# Antibody replacements against a luxR-type domain

A serine in a target loop sits amid aromatic and hydrogen-bonding side chains from the starting antibody Fv. The target is an HTH luxR-type domain-containing protein from Roseobacteraceae. All structures and binding changes here are computed, not measured.

Target: MSGLGHRESQIARDYASGESYQQIADRLCLAPSTVRTHLAAIYRKLGVSSKLDLRDRLGAGALHGGSLRDRN

Starting Fv: VH: EVQLQQSGAELVRAGSSVKMSCKASGYTFTKQPMNWVKQRPGQGLEWIGYIFPGNGRTKYNEKFKGKTTLTVDKSSSTAYMQLRSLTSEDSAVYFCARRRMDGDIIAMDYWGQGTTLTVSS VL: DIQMTQTTSSLSASLGDRVTISCRASQDIEDFLNWYQQKPDGTVKLLIYYADDLYSGVPSRFSGSGSGTDYSLTISNLEQEDIATYFCQQGFSTPFTFGGGTKLEIK

This is the structural model for those sequences.
Amino acid sequence: MSGLGHRESQIARDYASGESYQQIADRLCLAPSTVRTHLAAIYRKLGVSSKLDLRDRLGAGALHGGSLRDRN
Amino acid sequence: EVQLQQSGAELVRAGSSVKMSCKASGYTFTKQPMNWVKQRPGQGLEWIGYIFPGNGRTKYNEKFKGKTTLTVDKSSSTAYMQLRSLTSEDSAVYFCARRRMDGDIIAMDYWGQGTTLTVSS
Amino acid sequence: DIQMTQTTSSLSASLGDRVTISCRASQDIEDFLNWYQQKPDGTVKLLIYYADDLYSGVPSRFSGSGSGTDYSLTISNLEQEDIATYFCQQGFSTPFTFGGGTKLEIK
Repeated sequence: MSGLGHRESQIARDYASGESYQQIADRLCLAPSTVRTHLAAIYRKLGVSSKLDLRDRLGAGALHGGSLRDRN
Repeated sequence: EVQLQQSGAELVRAGSSVKMSCKASGYTFTKQPMNWVKQRPGQGLEWIGYIFPGNGRTKYNEKFKGKTTLTVDKSSSTAYMQLRSLTSEDSAVYFCARRRMDGDIIAMDYWGQGTTLTVSS
Repeated sequence: DIQMTQTTSSLSASLGDRVTISCRASQDIEDFLNWYQQKPDGTVKLLIYYADDLYSGVPSRFSGSGSGTDYSLTISNLEQEDIATYFCQQGFSTPFTFGGGTKLEIK
């Protein structure tokens, strides 16, 4: 994903797929506020402002870009 | 200090259009979306939409699609909202509000003073 | 669309009281619940974000709580300046939606 770091890309995909920020925090052993900080940065970098908007943004990219986050 | 200064009150005829402004200062205008909110007495607050000034990307409440156009002028750090085909239902106070997306905050943390629109028949 | 409901439209309380304002969402909003204060002059300010985080510069007598669909704002030790209308708002999904507001009067 353009402009997202590795952790941000993982969080963006997981959040867009339906996980709550709390579920992501628990699974990654992060504070919930840390996940929210990542979500704010993801939103800014992608120009989106909601979970649905993020899902649409990533779905469009996935359709055209194939495996967005499969490398490394 | 963040400030959002909105244009003055408008009295316009039904059927016409109006364009109101929201001048931002005290932050990087292109990094946070600008939101617009309608307030009619007795109906509370309605979100109209947002614009991301960095790339012009917009999202509209479906209720206001066709009624509204959101734009920005990056060089003057000013957001605009145009309302078309005005009716009495459009008489309201309209706010601009920055939706901060920084640190762990995702919220409308600064609001303009509001622009009162009165639509006359 | 996610409906936000504040069942109490008007509330009257005395100085020094503790008041609680409720807000219910029509579906789980994952703590993306903000509280705003609108003063009688129309000025709007953010109080609480993410259900329970106090915005910078807001007095500590304001606090938020709740999760899922049920949220509340508590004002302890009520002061004259707290005369306002209080709105909840979900920021989870567009269209972002507000509760109908709760007008607080001091008597």

That serine is Ser49. Numbering runs sequentially along each chain. Antibody residues are marked heavy-chain or light-chain, and unmarked residues are the target's. Each trial modifies the incumbent, the best design so far.

## Trial 1

Q: Heavy-chain Arg99 hydrogen-bonds to Ser49, light-chain Asp53 salt-bridges Arg36, and light-chain Phe96 rests against Ser49 and Ser50. What do heavy-chain R99Y and light-chain D53E and F96L do together?

A: Predicted binding is about unchanged, so the incumbent stays. The glutamate keeps the bridge, the leucine loses contact, and the tyrosine lies against Ser49. A new hydrogen bond from heavy-chain Tyr50 to Ser49 may offset the lost ones.

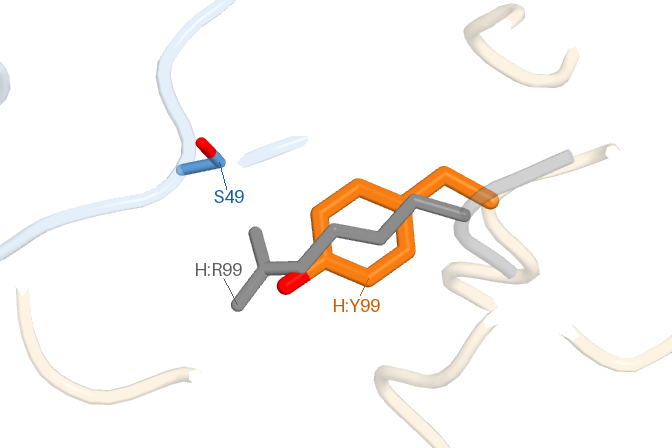
Heavy-chain R99Y beside Ser49, with the old side chain gray, the new one orange and target residues blue. In every panel, a dashed line is a polar contact in that particular model; the description keeps to bonds found in a majority of the models.

## Trial 2

Q: Light-chain Gly91, in CDR-L3, grazes Ser49. How does G91T fare?

A: It is computed to be unfavorable. The threonine only brushes Ser50, heavy-chain Ile105 takes over Ala40 and Tyr43 from heavy-chain Ile106, and a hydrogen bond to Tyr21 disappears. The added bulk may disturb neighboring loops in this setting.

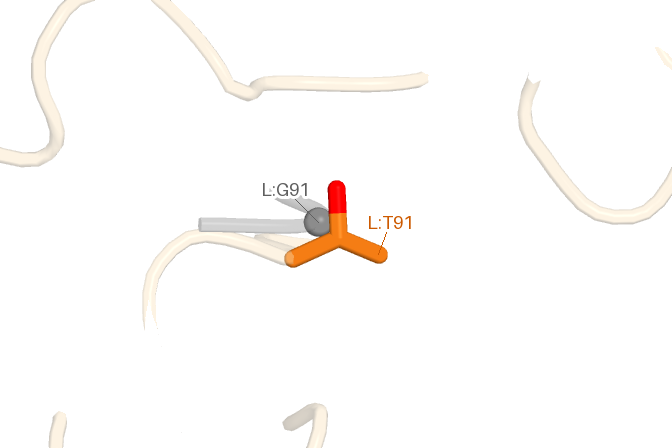
Light-chain G91T, with no target residue near enough to draw.

## Trial 3

Q: Heavy-chain Asp102, in CDR-H3, lightly touches Ala40 and Arg44. What follows from D102G?

A: Expected binding holds level, and the incumbent remains. The glycine just reaches Ala40, and the aspartate apparently contributes little at this stage.

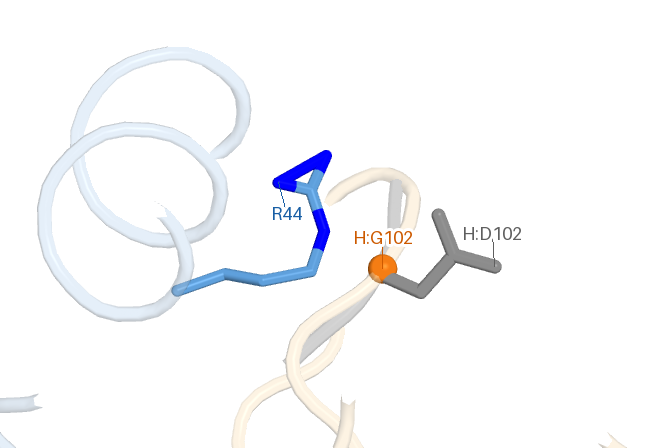
Heavy-chain D102G near Arg44.

## Trial 4

Q: Heavy-chain Lys31 skims Arg44, while light-chain Glu30 lies against Ser20 and salt-bridges Lys51. What about heavy-chain K31Y with light-chain E30N?

A: The variant is expected to be a much weaker binder, with no reliable placement on the target. Losing the charge pair with Lys51 is a plausible cause, but the tyrosine could also be responsible.

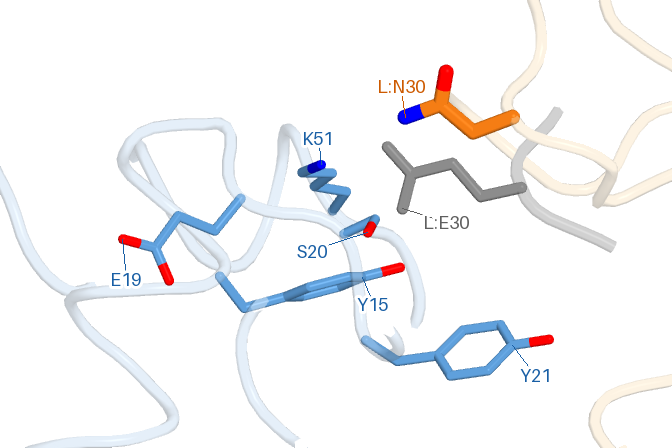
Light-chain E30N with Tyr15, Glu19, Ser20, Tyr21 and Lys51.

## Trial 5

Q: Heavy-chain Gln32, in CDR-H1, makes slight contact with Arg44. What does Q32R bring?

A: This replacement is computed to be strongly unfavorable, leaving the binding arrangement uncertain. A long, positive side chain may repel or crowd Arg44.

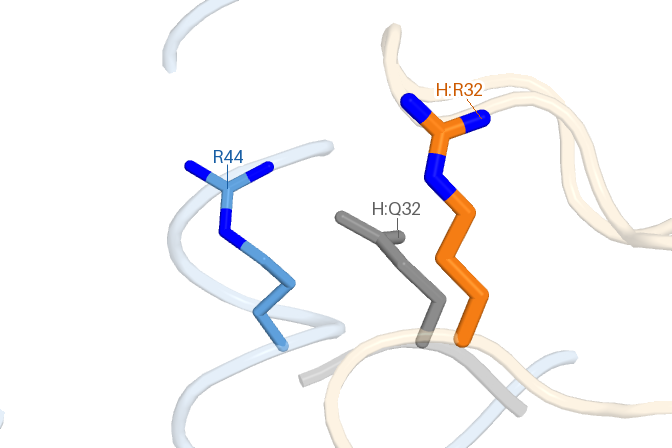
Heavy-chain Q32R near Arg44.

## Trial 6

Q: Heavy-chain Lys31 borders Arg44, heavy-chain Phe52 covers Gly47, and light-chain Phe92 leans on Lys51. What happens with heavy-chain K31Y and F52E plus light-chain F92L?

A: A far weaker binder is expected, and no dependable complex emerges. Removing the aromatic rings may cost packing, although K31Y, shared with trial 4, is also suspect.

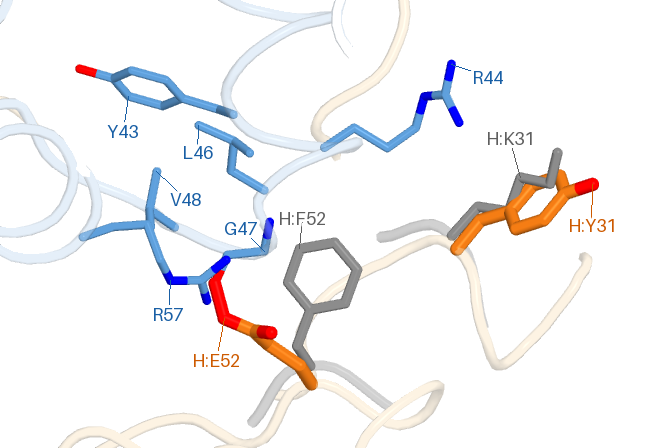
Heavy-chain F52E and K31Y with Tyr43, Arg44, Leu46, Gly47, Val48 and Arg57.

## Trial 7

Q: Light-chain Asp31, in CDR-L1, hydrogen-bonds to Tyr21 and sits against it. How does D31R compare?

A: The computed effect is neutral, so the incumbent stands. The arginine finds no lasting partner, but light-chain Tyr50 now meets Tyr21 and heavy-chain Asp104 presses against Arg36, perhaps compensating.

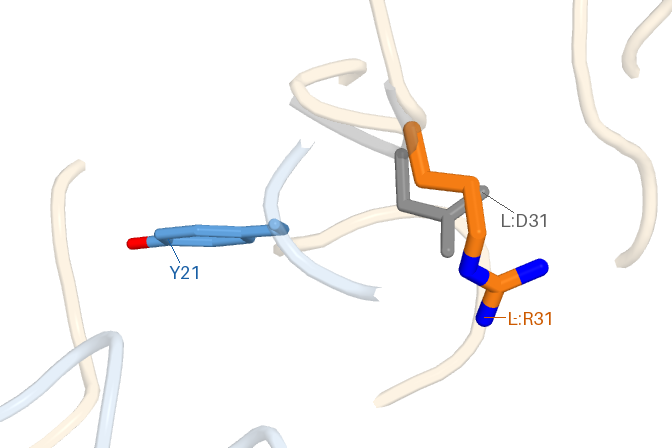
Light-chain D31R beside Tyr21.

## Trial 8

Q: Light-chain Phe32, in CDR-L1, grazes Tyr15. What comes of F32L?

A: The result is expected to be a stronger binder and becomes the incumbent. The leucine has no stable target contact, yet light-chain Tyr50 gains packing with Tyr21 and heavy-chain Asp102 salt-bridges Arg44. A smaller side chain may let its neighbors settle more closely.

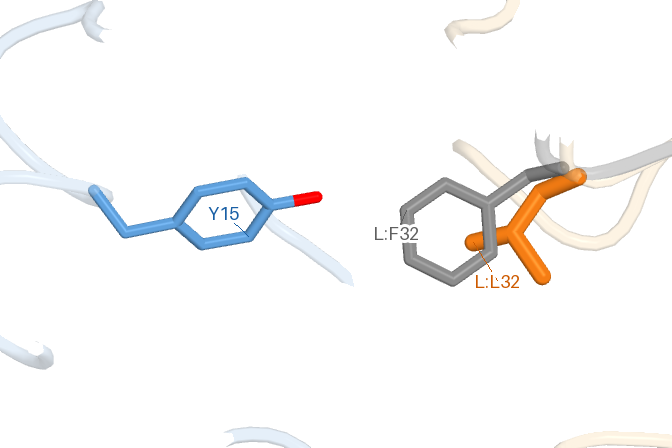
Light-chain F32L near Tyr15.

## Trial 9

Q: Heavy-chain Arg99, in CDR-H3, hydrogen-bonds to both the backbone and side chain of Ser49. What does R99E do?

A: It is computed to be highly unfavorable, and the Fv cannot be placed with confidence. Glutamate cannot donate those hydrogen bonds and lacks the ring that tyrosine sets against Ser49, which may explain the drop.

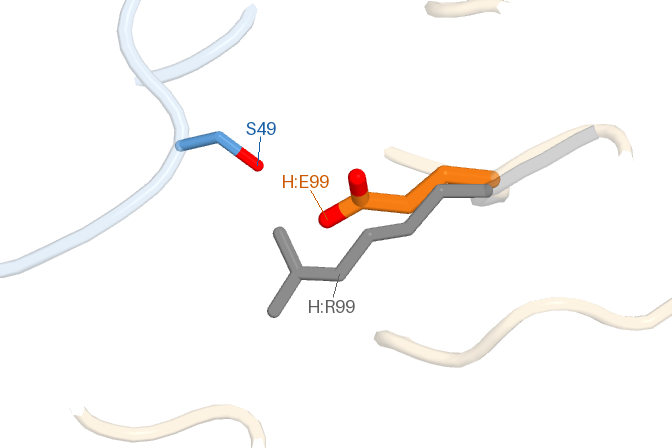
Heavy-chain R99E near Ser49, laid onto the incumbent's pose.

## Trial 10

Q: In CDR-L3, light-chain Thr94 brushes Ser50 and Asp53, and light-chain Phe96 rests on Ser49. How do T94N and F96W fare together?

A: The pair is expected to give a weaker binder. The asparagine makes only faint contacts, and the tryptophan stays on Ser49. The Arg44 bridge and the Tyr21 hydrogen bond vanish, possibly because extra bulk nudges the interface.

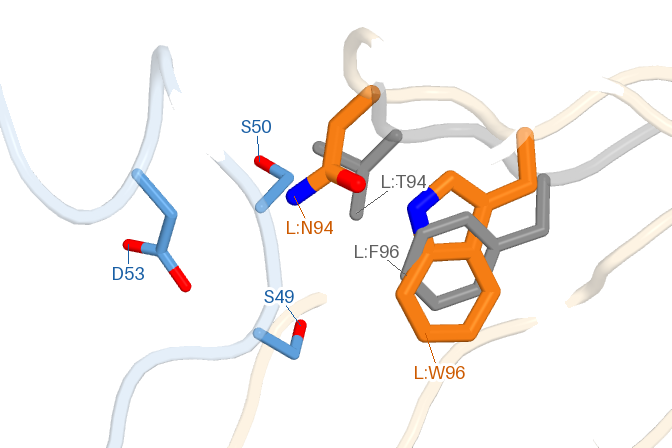
Light-chain F96W and T94N with Ser49, Ser50 and Asp53.

## Trial 11

Q: Heavy-chain Arg99 holds the backbone and hydroxyl of Ser49. What is the effect of R99K?

A: This replacement is computed to be favorable and is carried forward. Lysine keeps both hydrogen bonds. Heavy-chain Ile106 reaches Leu39, light-chain Phe92 bonds backbone to backbone with Lys51, and light-chain Ser93 meets Leu52, though the Tyr21 hydrogen bond goes. The slimmer donor may allow a closer fit.

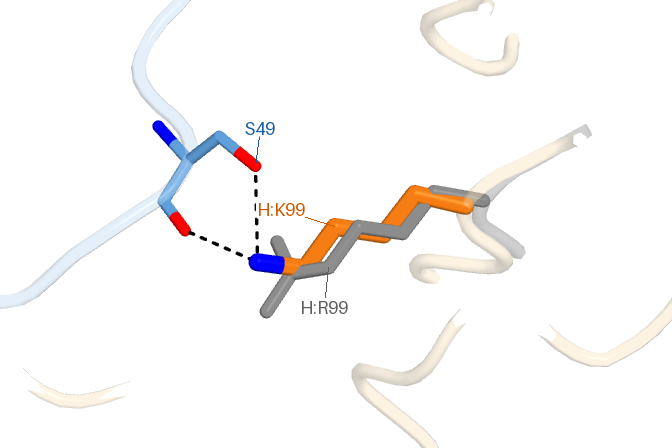
Heavy-chain R99K beside Ser49.

## Trial 12

Q: Heavy-chain Tyr50 lies against Ser49 and hydrogen-bonds to Asp53, while heavy-chain Asp104 touches and salt-bridges Arg36. What about Y50L with D104S?

A: A weaker binder is expected. Both new side chains scarcely reach the target, and heavy-chain Lys99 loses its bond to the Ser49 hydroxyl. Losing the tyrosine's ring and hydroxyl, or the aspartate's charge, could account for this.

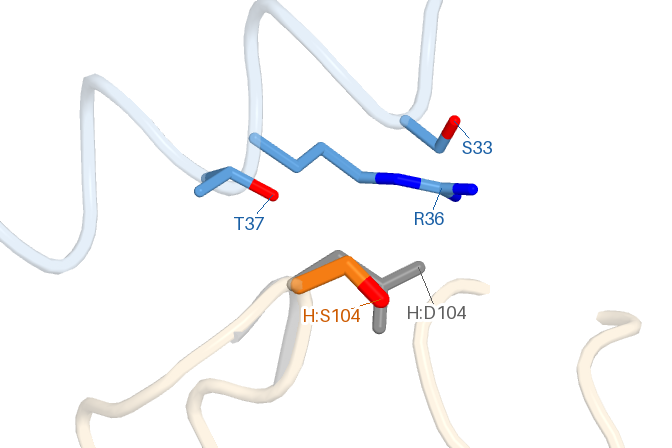
Heavy-chain D104S with Ser33, Arg36 and Thr37.

## Trial 13

Q: Light-chain Gly91 skims Ser50, and light-chain Ser93 sits against Leu52. What do G91T and S93G do together?

A: The combination is computed to be favorable and joins the incumbent. Both new residues touch the target only lightly, but light-chain Phe92 adds a backbone hydrogen bond to Leu52 and light-chain Leu32 reaches Tyr21. Glycine may free the loop to accommodate the threonine, though the replacements adopted since trial 2 could also matter.

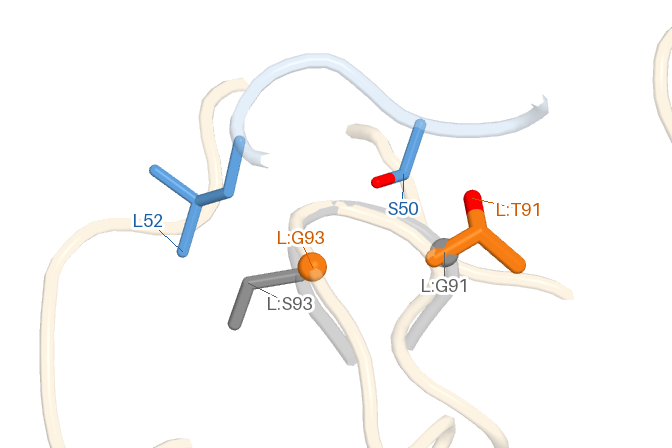
Light-chain S93G and G91T with Ser50 and Leu52.

## Trial 14

Q: Heavy-chain Tyr50 still engages Ser49 and Asp53, and heavy-chain Asp104 touches Ser33 while bridging to Arg36. How do Y50G and D104V compare?

A: This design is expected to be a much weaker binder. The glycine loses contact, the valine keeps only Ser33, and heavy-chain Ile106 leaves Leu39. As in trial 12, aromatic packing and polar pairings disappear together, so their roles cannot be separated.

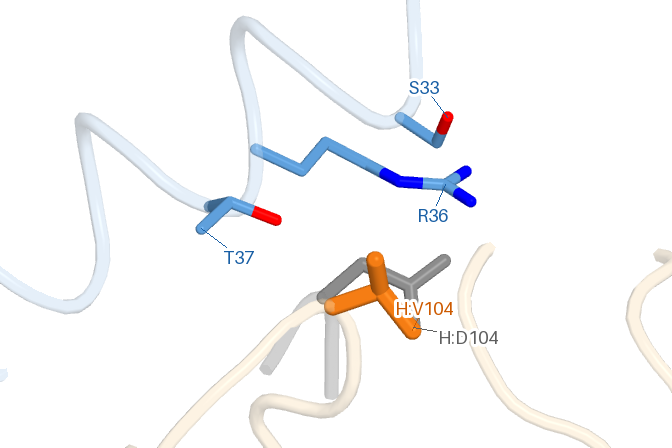
Heavy-chain D104V with Ser33, Arg36 and Thr37.

## Trial 15

Q: Heavy-chain Lys31 grazes Arg44. Heavy-chain Met101 lies against Tyr43, Arg44 and Ser49, its backbone bonding to Arg44, and light-chain Phe96 covers Ser49 and Ser50. What follows from heavy-chain K31E and M101Q with light-chain F96G?

A: A stronger binder is expected, and all three replacements are kept. The glutamine retains Tyr43 and the Arg44 bond while adding hydrogen bonds to the Val48 backbone and Ser49. The glutamate stays peripheral, the glycine loses contact, and heavy-chain Asp104 gives up its salt bridge. Better hydrogen bonding, less repulsion near Arg44 and extra room may each contribute.

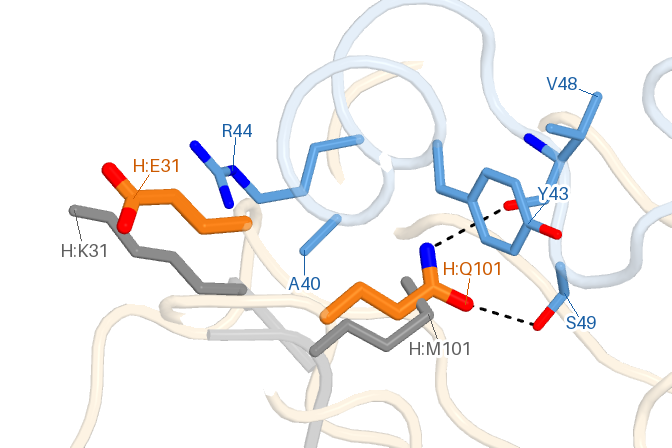
Heavy-chain M101Q and K31E with Ala40, Tyr43, Arg44, Val48 and Ser49.

## Trial 16

Q: Heavy-chain Lys99 bonds to the backbone and hydroxyl of Ser49. What does K99N do?

A: It is computed to be strongly unfavorable. The asparagine finds no steady partner and the Fv shifts, with CDR-H2 losing contacts to Gly47, Val48 and Asp53. Asparagine is probably too short, since arginine, lysine and tyrosine all reach Ser49.

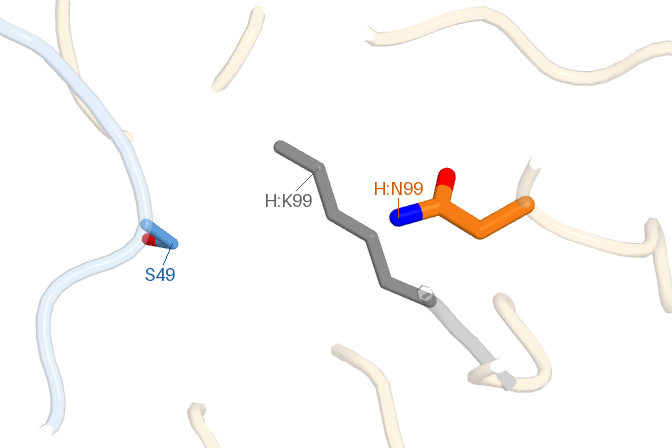
Heavy-chain K99N near Ser49.

## The resulting design

The best design overall comes from trial 15. It carries heavy-chain K31E, R99K and M101Q, and light-chain F32L, G91T, S93G and F96G. It is expected to be a far stronger binder than the starting Fv, and its interface is modelled with confidence.

Final Fv: VH: EVQLQQSGAELVRAGSSVKMSCKASGYTFTEQPMNWVKQRPGQGLEWIGYIFPGNGRTKYNEKFKGKTTLTVDKSSSTAYMQLRSLTSEDSAVYFCARKRQDGDIIAMDYWGQGTTLTVSS VL: DIQMTQTTSSLSASLGDRVTISCRASQDIEDLLNWYQQKPDGTVKLLIYYADDLYSGVPSRFSGSGSGTDYSLTISNLEQEDIATYFCQQTFGTPGTFGGGTKLEIK

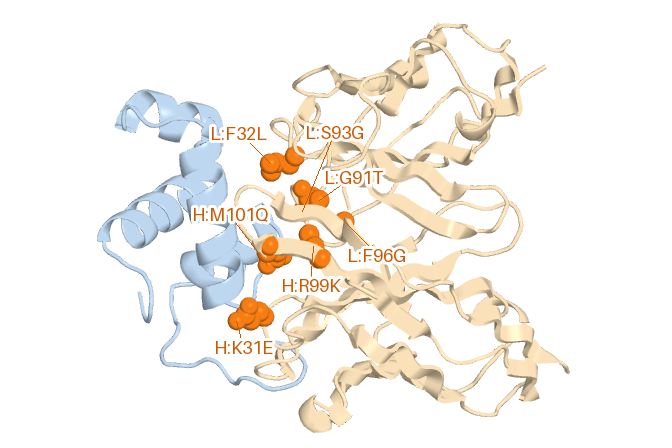
The final complex, with the target pale blue, the Fv pale orange and side chains that differ from the start as orange spheres.

## What this target wants

The predictions favor long hydrogen-bond donors directed at the loop from Gly47 to Ser50. Lysine does best among the residues tried at heavy-chain 99, and glutamine at heavy-chain 101 belongs to a favorable combination. Aromatic heavy-chain Tyr50 and Phe52 cover the same loop, while heavy-chain Ile106 supplies nonpolar packing against Ala40 and Tyr43.

Complementary charges surround this core. Light-chain Glu30 pairs with Lys51, light-chain Asp53 with Arg36, and heavy-chain Asp102 with Arg44. Heavy-chain Arg57 and Lys59 meet the target's Asp53. The predictions also favor leucine at light-chain 32, near Tyr21, and a CDR-L3 in which light-chain Phe92 can pair its backbone with Lys51 and Leu52.

They disfavor glutamate or asparagine at heavy-chain 99 and arginine at heavy-chain 32. On evidence from combined replacements only, they also caution against tyrosine at heavy-chain 31, tryptophan at light-chain 96, and giving up heavy-chain Tyr50, Phe52 or Asp104, or light-chain Glu30 or Phe92.